Mutations in a nanobody designed against an HTH cro/C1-type protein

The target is a protein containing a helix-turn-helix (HTH) domain of the cro/C1 type, and the binder is a 120-residue nanobody.

Target sequence: MTEKDDVRLIEPSHPGGFVKQEILAPHGLSVTEAADVLGVTRPALSALLNERAHLSPDMALRLEMAFGVSMETLMRMQNDYDISLARKRASRIRVRPYQGKPVDPLDPIARTGR

Starting nanobody sequence: EVQVVESGGGLVQPGGSLRLSCAASGFSFSDDKMSVGWYRQAPGNQHERVAIITYGGIAAYPDSVKGRFTISRDNAKNTGYLQMNSLKSEDTAVYYCAAIRILIPIKTYWGQGTQVTVSS

The site on the target comprises the helical residues Phe18, Glu22, Ile23, Pro26, His27, Glu33, Val37, Met65, Ala66 and Phe67, with Gly28, Leu29, Gly68 and Val69 in loops. Numbering runs sequentially along each chain and follows no antibody scheme. All structures, and all gains, losses and ties in binding, are computed rather than measured.

Each candidate carries mutations in the nanobody and is compared with the parent sequence, meaning the best design up to that point.

1. In CDR2, Thr54 hydrogen-bonds to the backbone of target Ala66 and rests against target Phe67. Does Thr54→Val tend to improve or spoil binding? It is predicted to improve it, and Val54 enters the parent sequence. Valine gives up the hydrogen bond but touches target Val37, Ala66 and Phe67. It has nearly the shape of threonine, with a methyl in place of the hydroxyl, which probably suits these nonpolar neighbours better.

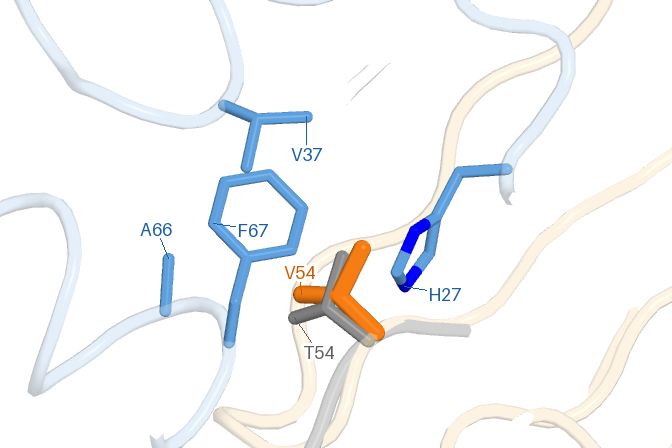
Thr54→Val, with the old side chain in gray, the new one in orange, and target His27, Val37, Ala66 and Phe67 in blue. Throughout, dashed lines are the polar contacts of just the one model drawn; the text follows the consensus of the predictions, so the two can differ.

2. In CDR1, Lys33 lies against target Gly68, while Ser35 touches and hydrogen-bonds to target His27. Does binding rise after Lys33→Phe/Ser35→Tyr? No, predicted binding falls sharply, and the parent sequence stays. The candidate cannot be placed reliably on the target, so its contacts are unknown. Tyrosine may be too large for the space beside target His27, though either new ring could be responsible.

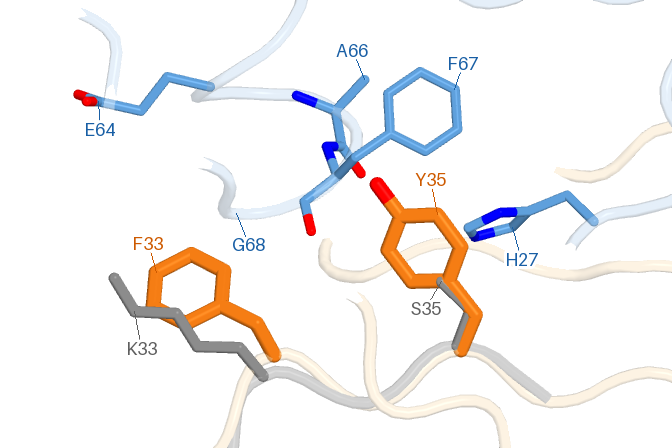
Lys33→Phe/Ser35→Tyr laid onto the parent's pose, with target His27, Phe67 and Gly68.

3. In CDR2, Tyr55 shares a backbone hydrogen bond with target Ala66 and lies across target Ala66, Phe67 and Gly68, while Ile58 meets target Val37. Does Tyr55→Val/Ile58→Leu reduce binding? Yes, it greatly reduces modelled binding, and the pair is dropped. Leu58 still reaches target Val37, and Val55 keeps the backbone bond but packs against target Phe67 alone. Losing the broad ring is a plausible cause, although the leucine may contribute.

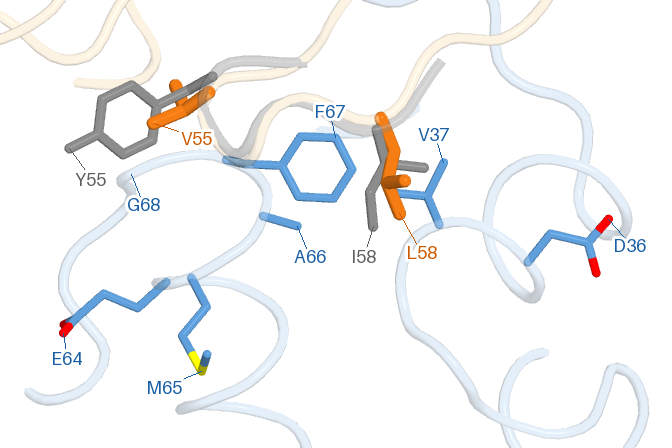
Tyr55→Val/Ile58→Leu, with target Val37, Ala66, Phe67 and Gly68.

4. Ala60 in CDR2 touches target Glu33. What would you expect Ala60→Arg to do to the strength of binding, if anything? Probably nothing: the prediction is about the same, so alanine stays. Arginine reaches target Leu29 and Val37 as well as Glu33, but forms no salt bridge with the glutamate. The cost of holding a long, flexible side chain still may cancel the added contact.

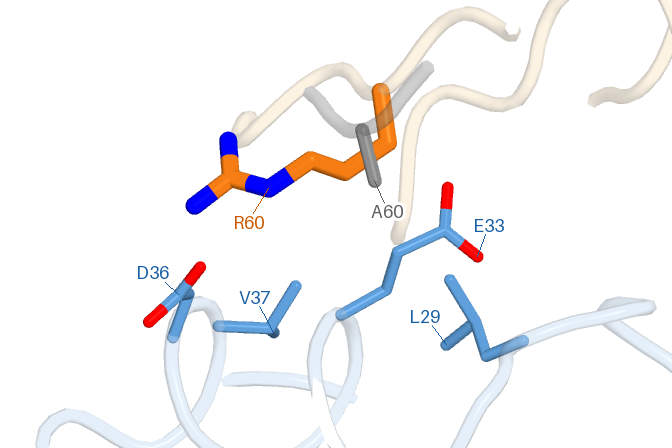
Ala60→Arg, with target Leu29, Glu33, Asp36 and Val37.

5. Binder Tyr55 covers target Ala66 through Gly68, and Ile100 in CDR3 leans on target Pro26 and His27. Is Tyr55→Val/Ile100→Ala likely to improve or spoil binding? It is predicted to spoil it badly, and neither mutation is kept. No dependable model of the complex emerges. Both mutations shrink a side chain, which may remove nonpolar contact from two parts of the site at once.

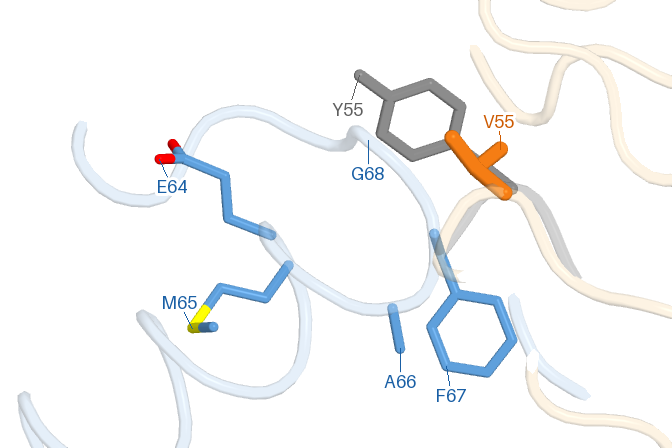
Tyr55→Val laid onto the parent's pose, with target Ala66, Phe67 and Gly68.

6. Binder Ser35 hydrogen-bonds to target His27, and Gly56 in CDR2 makes a backbone hydrogen bond with target Ala66. Does binding rise with Ser35→Val/Gly56→Val? No, computed binding falls steeply, leaving the parent sequence unchanged. How this candidate would sit is uncertain. Valine lacks serine's hydroxyl and tolerates fewer backbone shapes than glycine, so either hydrogen bond could be at risk.

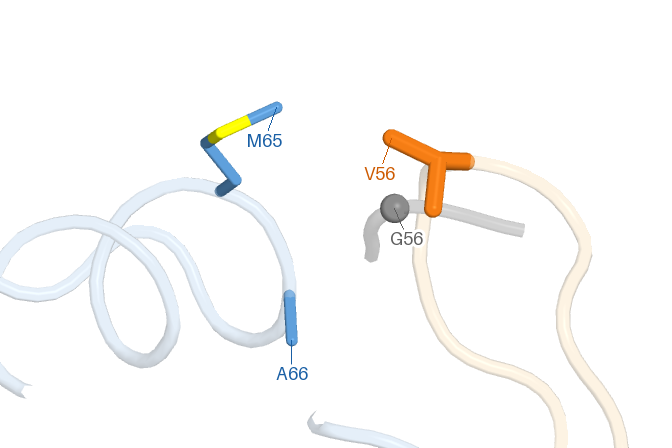
Gly56→Val laid onto the parent's pose, with target Met65 and Ala66.

7. The methyl group of binder Ala60 sits against target Glu33. Does Ala60→His reduce binding? Yes, it reduces predicted binding, and alanine is retained. Histidine touches target Glu33 and Asp36, contacts that do not explain the decline. Since the larger arginine is tolerated, the rigid shape of the ring may matter more than its size.

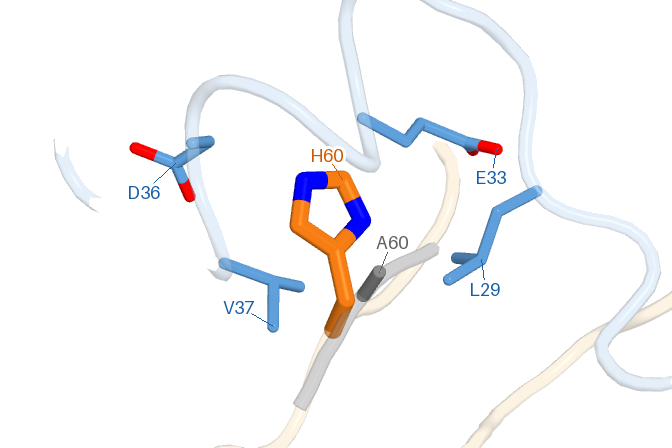
Ala60→His, with target Leu29, Glu33, Asp36 and Val37.

8. Binder Val54 nestles among target Val37, Ala66 and Phe67. What effect, if any, would you expect from Val54→Ile? It is expected to weaken binding greatly, so valine stays. The candidate has no well-defined placement on the target. Isoleucine adds just one carbon, which suggests a tight space that admits threonine or valine but little more.

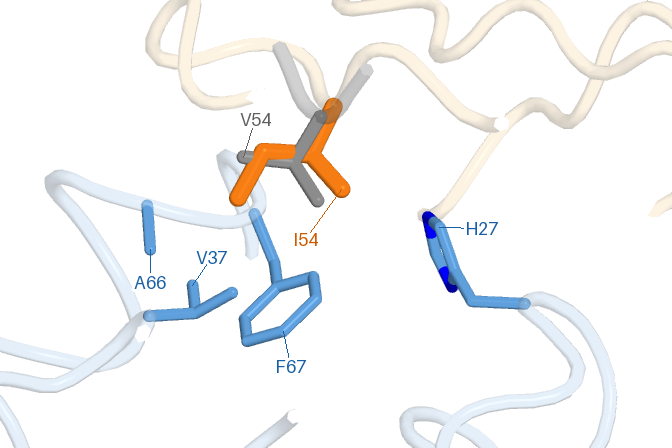
Val54→Ile, with target His27, Val37, Ala66 and Phe67.

9. Binder Tyr55 spreads over target Ala66, Phe67 and Gly68. Does Tyr55→Arg tend to improve or spoil binding? In the prediction it spoils it severely, and tyrosine is kept. The new contacts cannot be assigned with confidence. This single mutation shows that the side chain matters here, probably because a flat ring covers the uncharged patch better than a flexible, charged chain can.

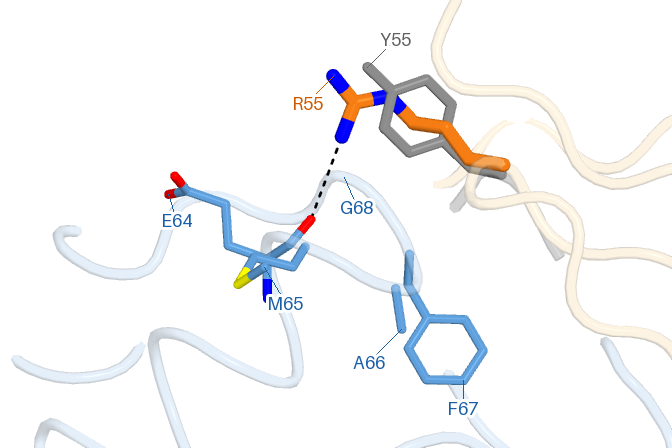
Tyr55→Arg, with target Glu64, Met65, Ala66, Phe67 and Gly68.

10. With binder Tyr55 on target Ala66 through Gly68 and binder Ala60 on target Glu33, does binding rise after Tyr55→Arg/Ala60→Val? No, modelled binding falls far below that of the parent sequence, which stands. No trustworthy arrangement of the two proteins results. Tyr55→Arg causes a large loss by itself and could account for this one, so little can be inferred about Val60.

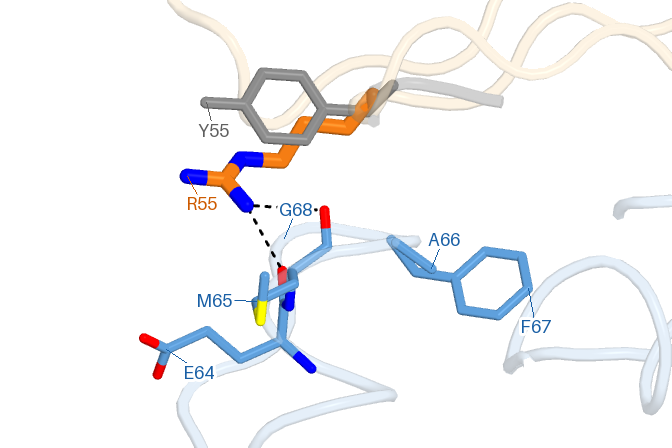
Tyr55→Arg, beside target Ala66, Phe67 and Gly68.

11. Ser30 and Met34 in CDR1 make no lasting contact with the target. Does Ser30→Glu/Met34→Ile reduce binding? No, it increases predicted binding, and both mutations join the parent sequence. Neither new residue settles against the target, but Ile102 in CDR3 gains a contact with target Pro26. An indirect effect on loop shape is possible, though the contacts reveal neither the mechanism nor which mutation matters.

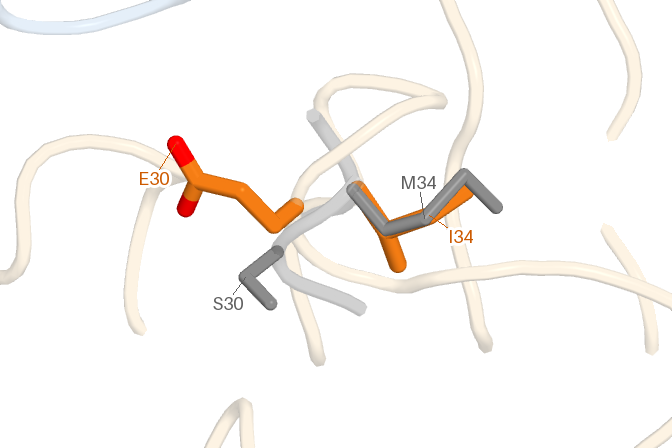
Ser30→Glu/Met34→Ile, with no target residue near enough to be drawn.

12. Binder Tyr55 now rests on target Phe67 and Gly68 while keeping its backbone bond to target Ala66, and binder Ala60 touches target Glu33. What would you expect Tyr55→Val/Ala60→Tyr to do to binding, if anything? It is predicted to weaken it greatly, and the pair is set aside. Val55 keeps the backbone bond and target Phe67 but misses Gly68, while Tyr60 touches target Glu33. Elsewhere, framework Arg49 gains a hydrogen bond to the backbone of target His27, and binder Val54 loses target Val37. The missing ring at 55 is again a likely cause, and a ring at 60 may add to the loss.

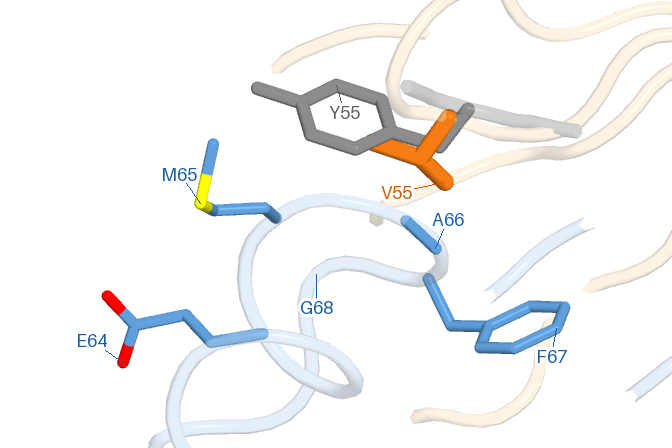
Tyr55→Val, with target Ala66, Phe67 and Gly68.

13. In CDR3, Ile100 presses on target Pro26 and His27, and Ile106 on target Glu22. Is Ile100→Asn/Ile106→Arg likely to improve or spoil binding? It is computed to spoil it, so the parent sequence stays. Arg106 forms a salt bridge with target Glu22 and touches target Pro26, but Asn100 only grazes its two former partners. The lost nonpolar packing may outweigh the new charge pair, although the mutations are not tested separately.

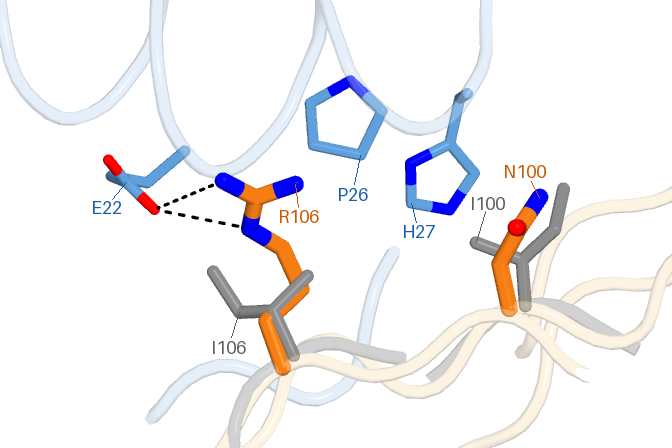
Ile100→Asn/Ile106→Arg, with target Glu22, Pro26 and His27.

14. In CDR2, Ile58 contacts target Val37, and Tyr61 just brushes target Glu33. Does binding rise after Ile58→Leu/Tyr61→Phe? No, predicted binding falls, and neither mutation is carried forward. Both new residues keep the same partners, so the contacts offer no explanation. Leucine's different branching or the loss of the tyrosine hydroxyl could subtly alter the local fit.

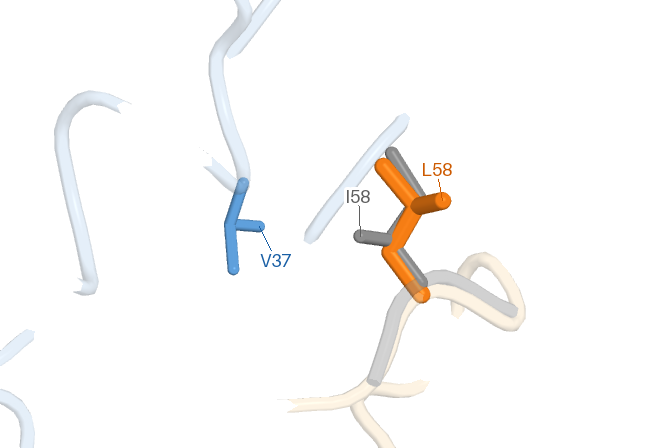
Ile58→Leu, with target Val37.

15. Binder Gly56 bonds backbone to backbone with target Ala66, and Leu103 in CDR3 makes only glancing contact with target Gly68. Does Gly56→Phe/Leu103→Thr reduce binding? Yes, the predicted reduction is large, and the parent sequence is kept. The modelling yields no reliable bound structure. Both candidates that replace Gly56 fare very poorly, suggesting little room for a bulky side chain, though each carries a second mutation.

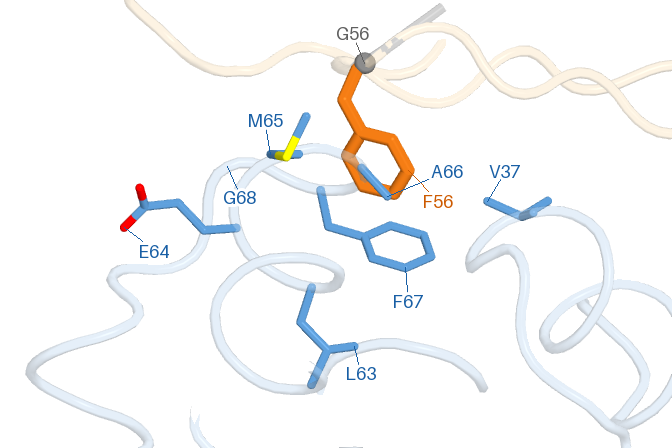
Gly56→Phe laid onto the parent's pose, with target Val37, Met65, Ala66 and Phe67.

16. Binder Ala60 touches target Glu33, and binder Ile106 touches target Glu22. What would you expect Ala60→Val/Ile106→Gly to do to binding, if anything? It is predicted to strengthen it, and both mutations enter the parent sequence. Val60 reaches target Leu29 as well as Glu33, while Gly106 has no persistent contact and binder Val54 loses target Val37. A compact nonpolar group may reach the leucine at less cost than arginine does, or glycine may let CDR3 relax. Neither mutation can be credited alone.

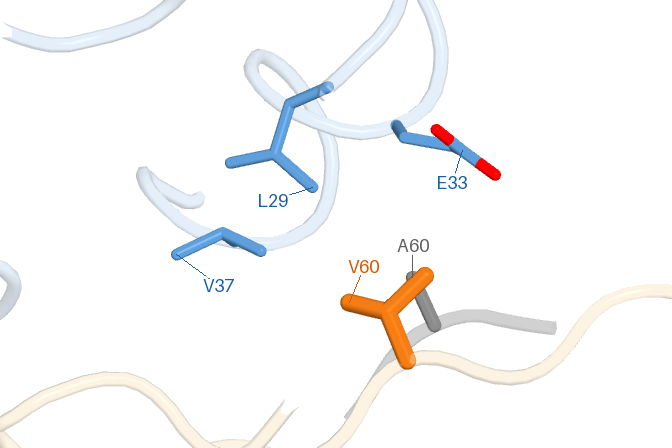
Ala60→Val, with target Leu29, Glu33 and Val37.

17. Binder Lys33 lies against target Gly68, and binder Ile58 against target Val37. Does Lys33→Ile/Ile58→Val tend to improve or spoil binding? It is expected to spoil it, and the pair is not adopted. Each new residue touches the same partner as before, which leaves the cause unclear. Both side chains are shorter and may fit less snugly.

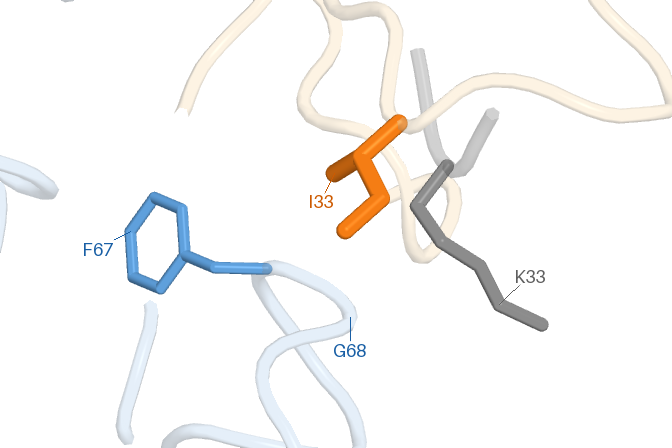
Lys33→Ile, with target Phe67 and Gly68.

The best design overall is candidate 16, which carries Ser30→Glu/Met34→Ile/Thr54→Val/Ala60→Val/Ile106→Gly. It is predicted to bind far better than the starting nanobody, and its interface is modelled with confidence.

Final nanobody sequence: EVQVVESGGGLVQPGGSLRLSCAASGFSFEDDKISVGWYRQAPGNQHERVAIIVYGGIAVYPDSVKGRFTISRDNAKNTGYLQMNSLKSEDTAVYYCAAIRILIPGKTYWGQGTQVTVSS

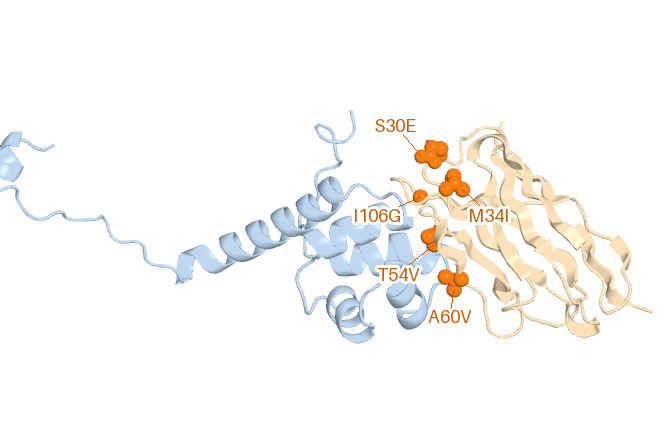
The whole final complex, with the target in pale blue, the binder in pale orange, and the side chains that differ from the start as orange spheres.

Against this target, the predictions favor a largely nonpolar binding face held in register by a few polar bonds. In CDR2, the backbones of Tyr55 and Gly56 bond to target Ala66. The preferred side chains are a small nonpolar valine at 54 and tyrosine at 55, both against target Phe67. Paired mutations give less direct support to glycine at 56, isoleucine at 58 against target Val37, and valine at 60 against target Leu29 and Glu33.

Around target His27, the best design keeps the hydroxyl of binder Ser35 and the nonpolar bulk of Ile52, Ile100 and Ile102. Binder Lys33 meets target Gly68, binder Ile104 meets target Phe18, and framework Arg49 bonds to the backbone of target Gly28 and forms a salt bridge with target Glu33. Binder positions 49, 52, 102 and 104 are never varied, so their roles rest on the modelled structure alone. Glu30 and Ile34 are favored as a pair despite lying off the interface, and position 106 can do without a side chain, at least alongside Val60.

The predictions disfavor enlarging Val54 to isoleucine, replacing Tyr55 and putting histidine at 60. With less certainty, they also argue against larger residues at 35 or 56 and a small or polar residue at 100. They favor a close fit of shape and chemistry, and an extra contact or salt bridge does not by itself ensure a better design.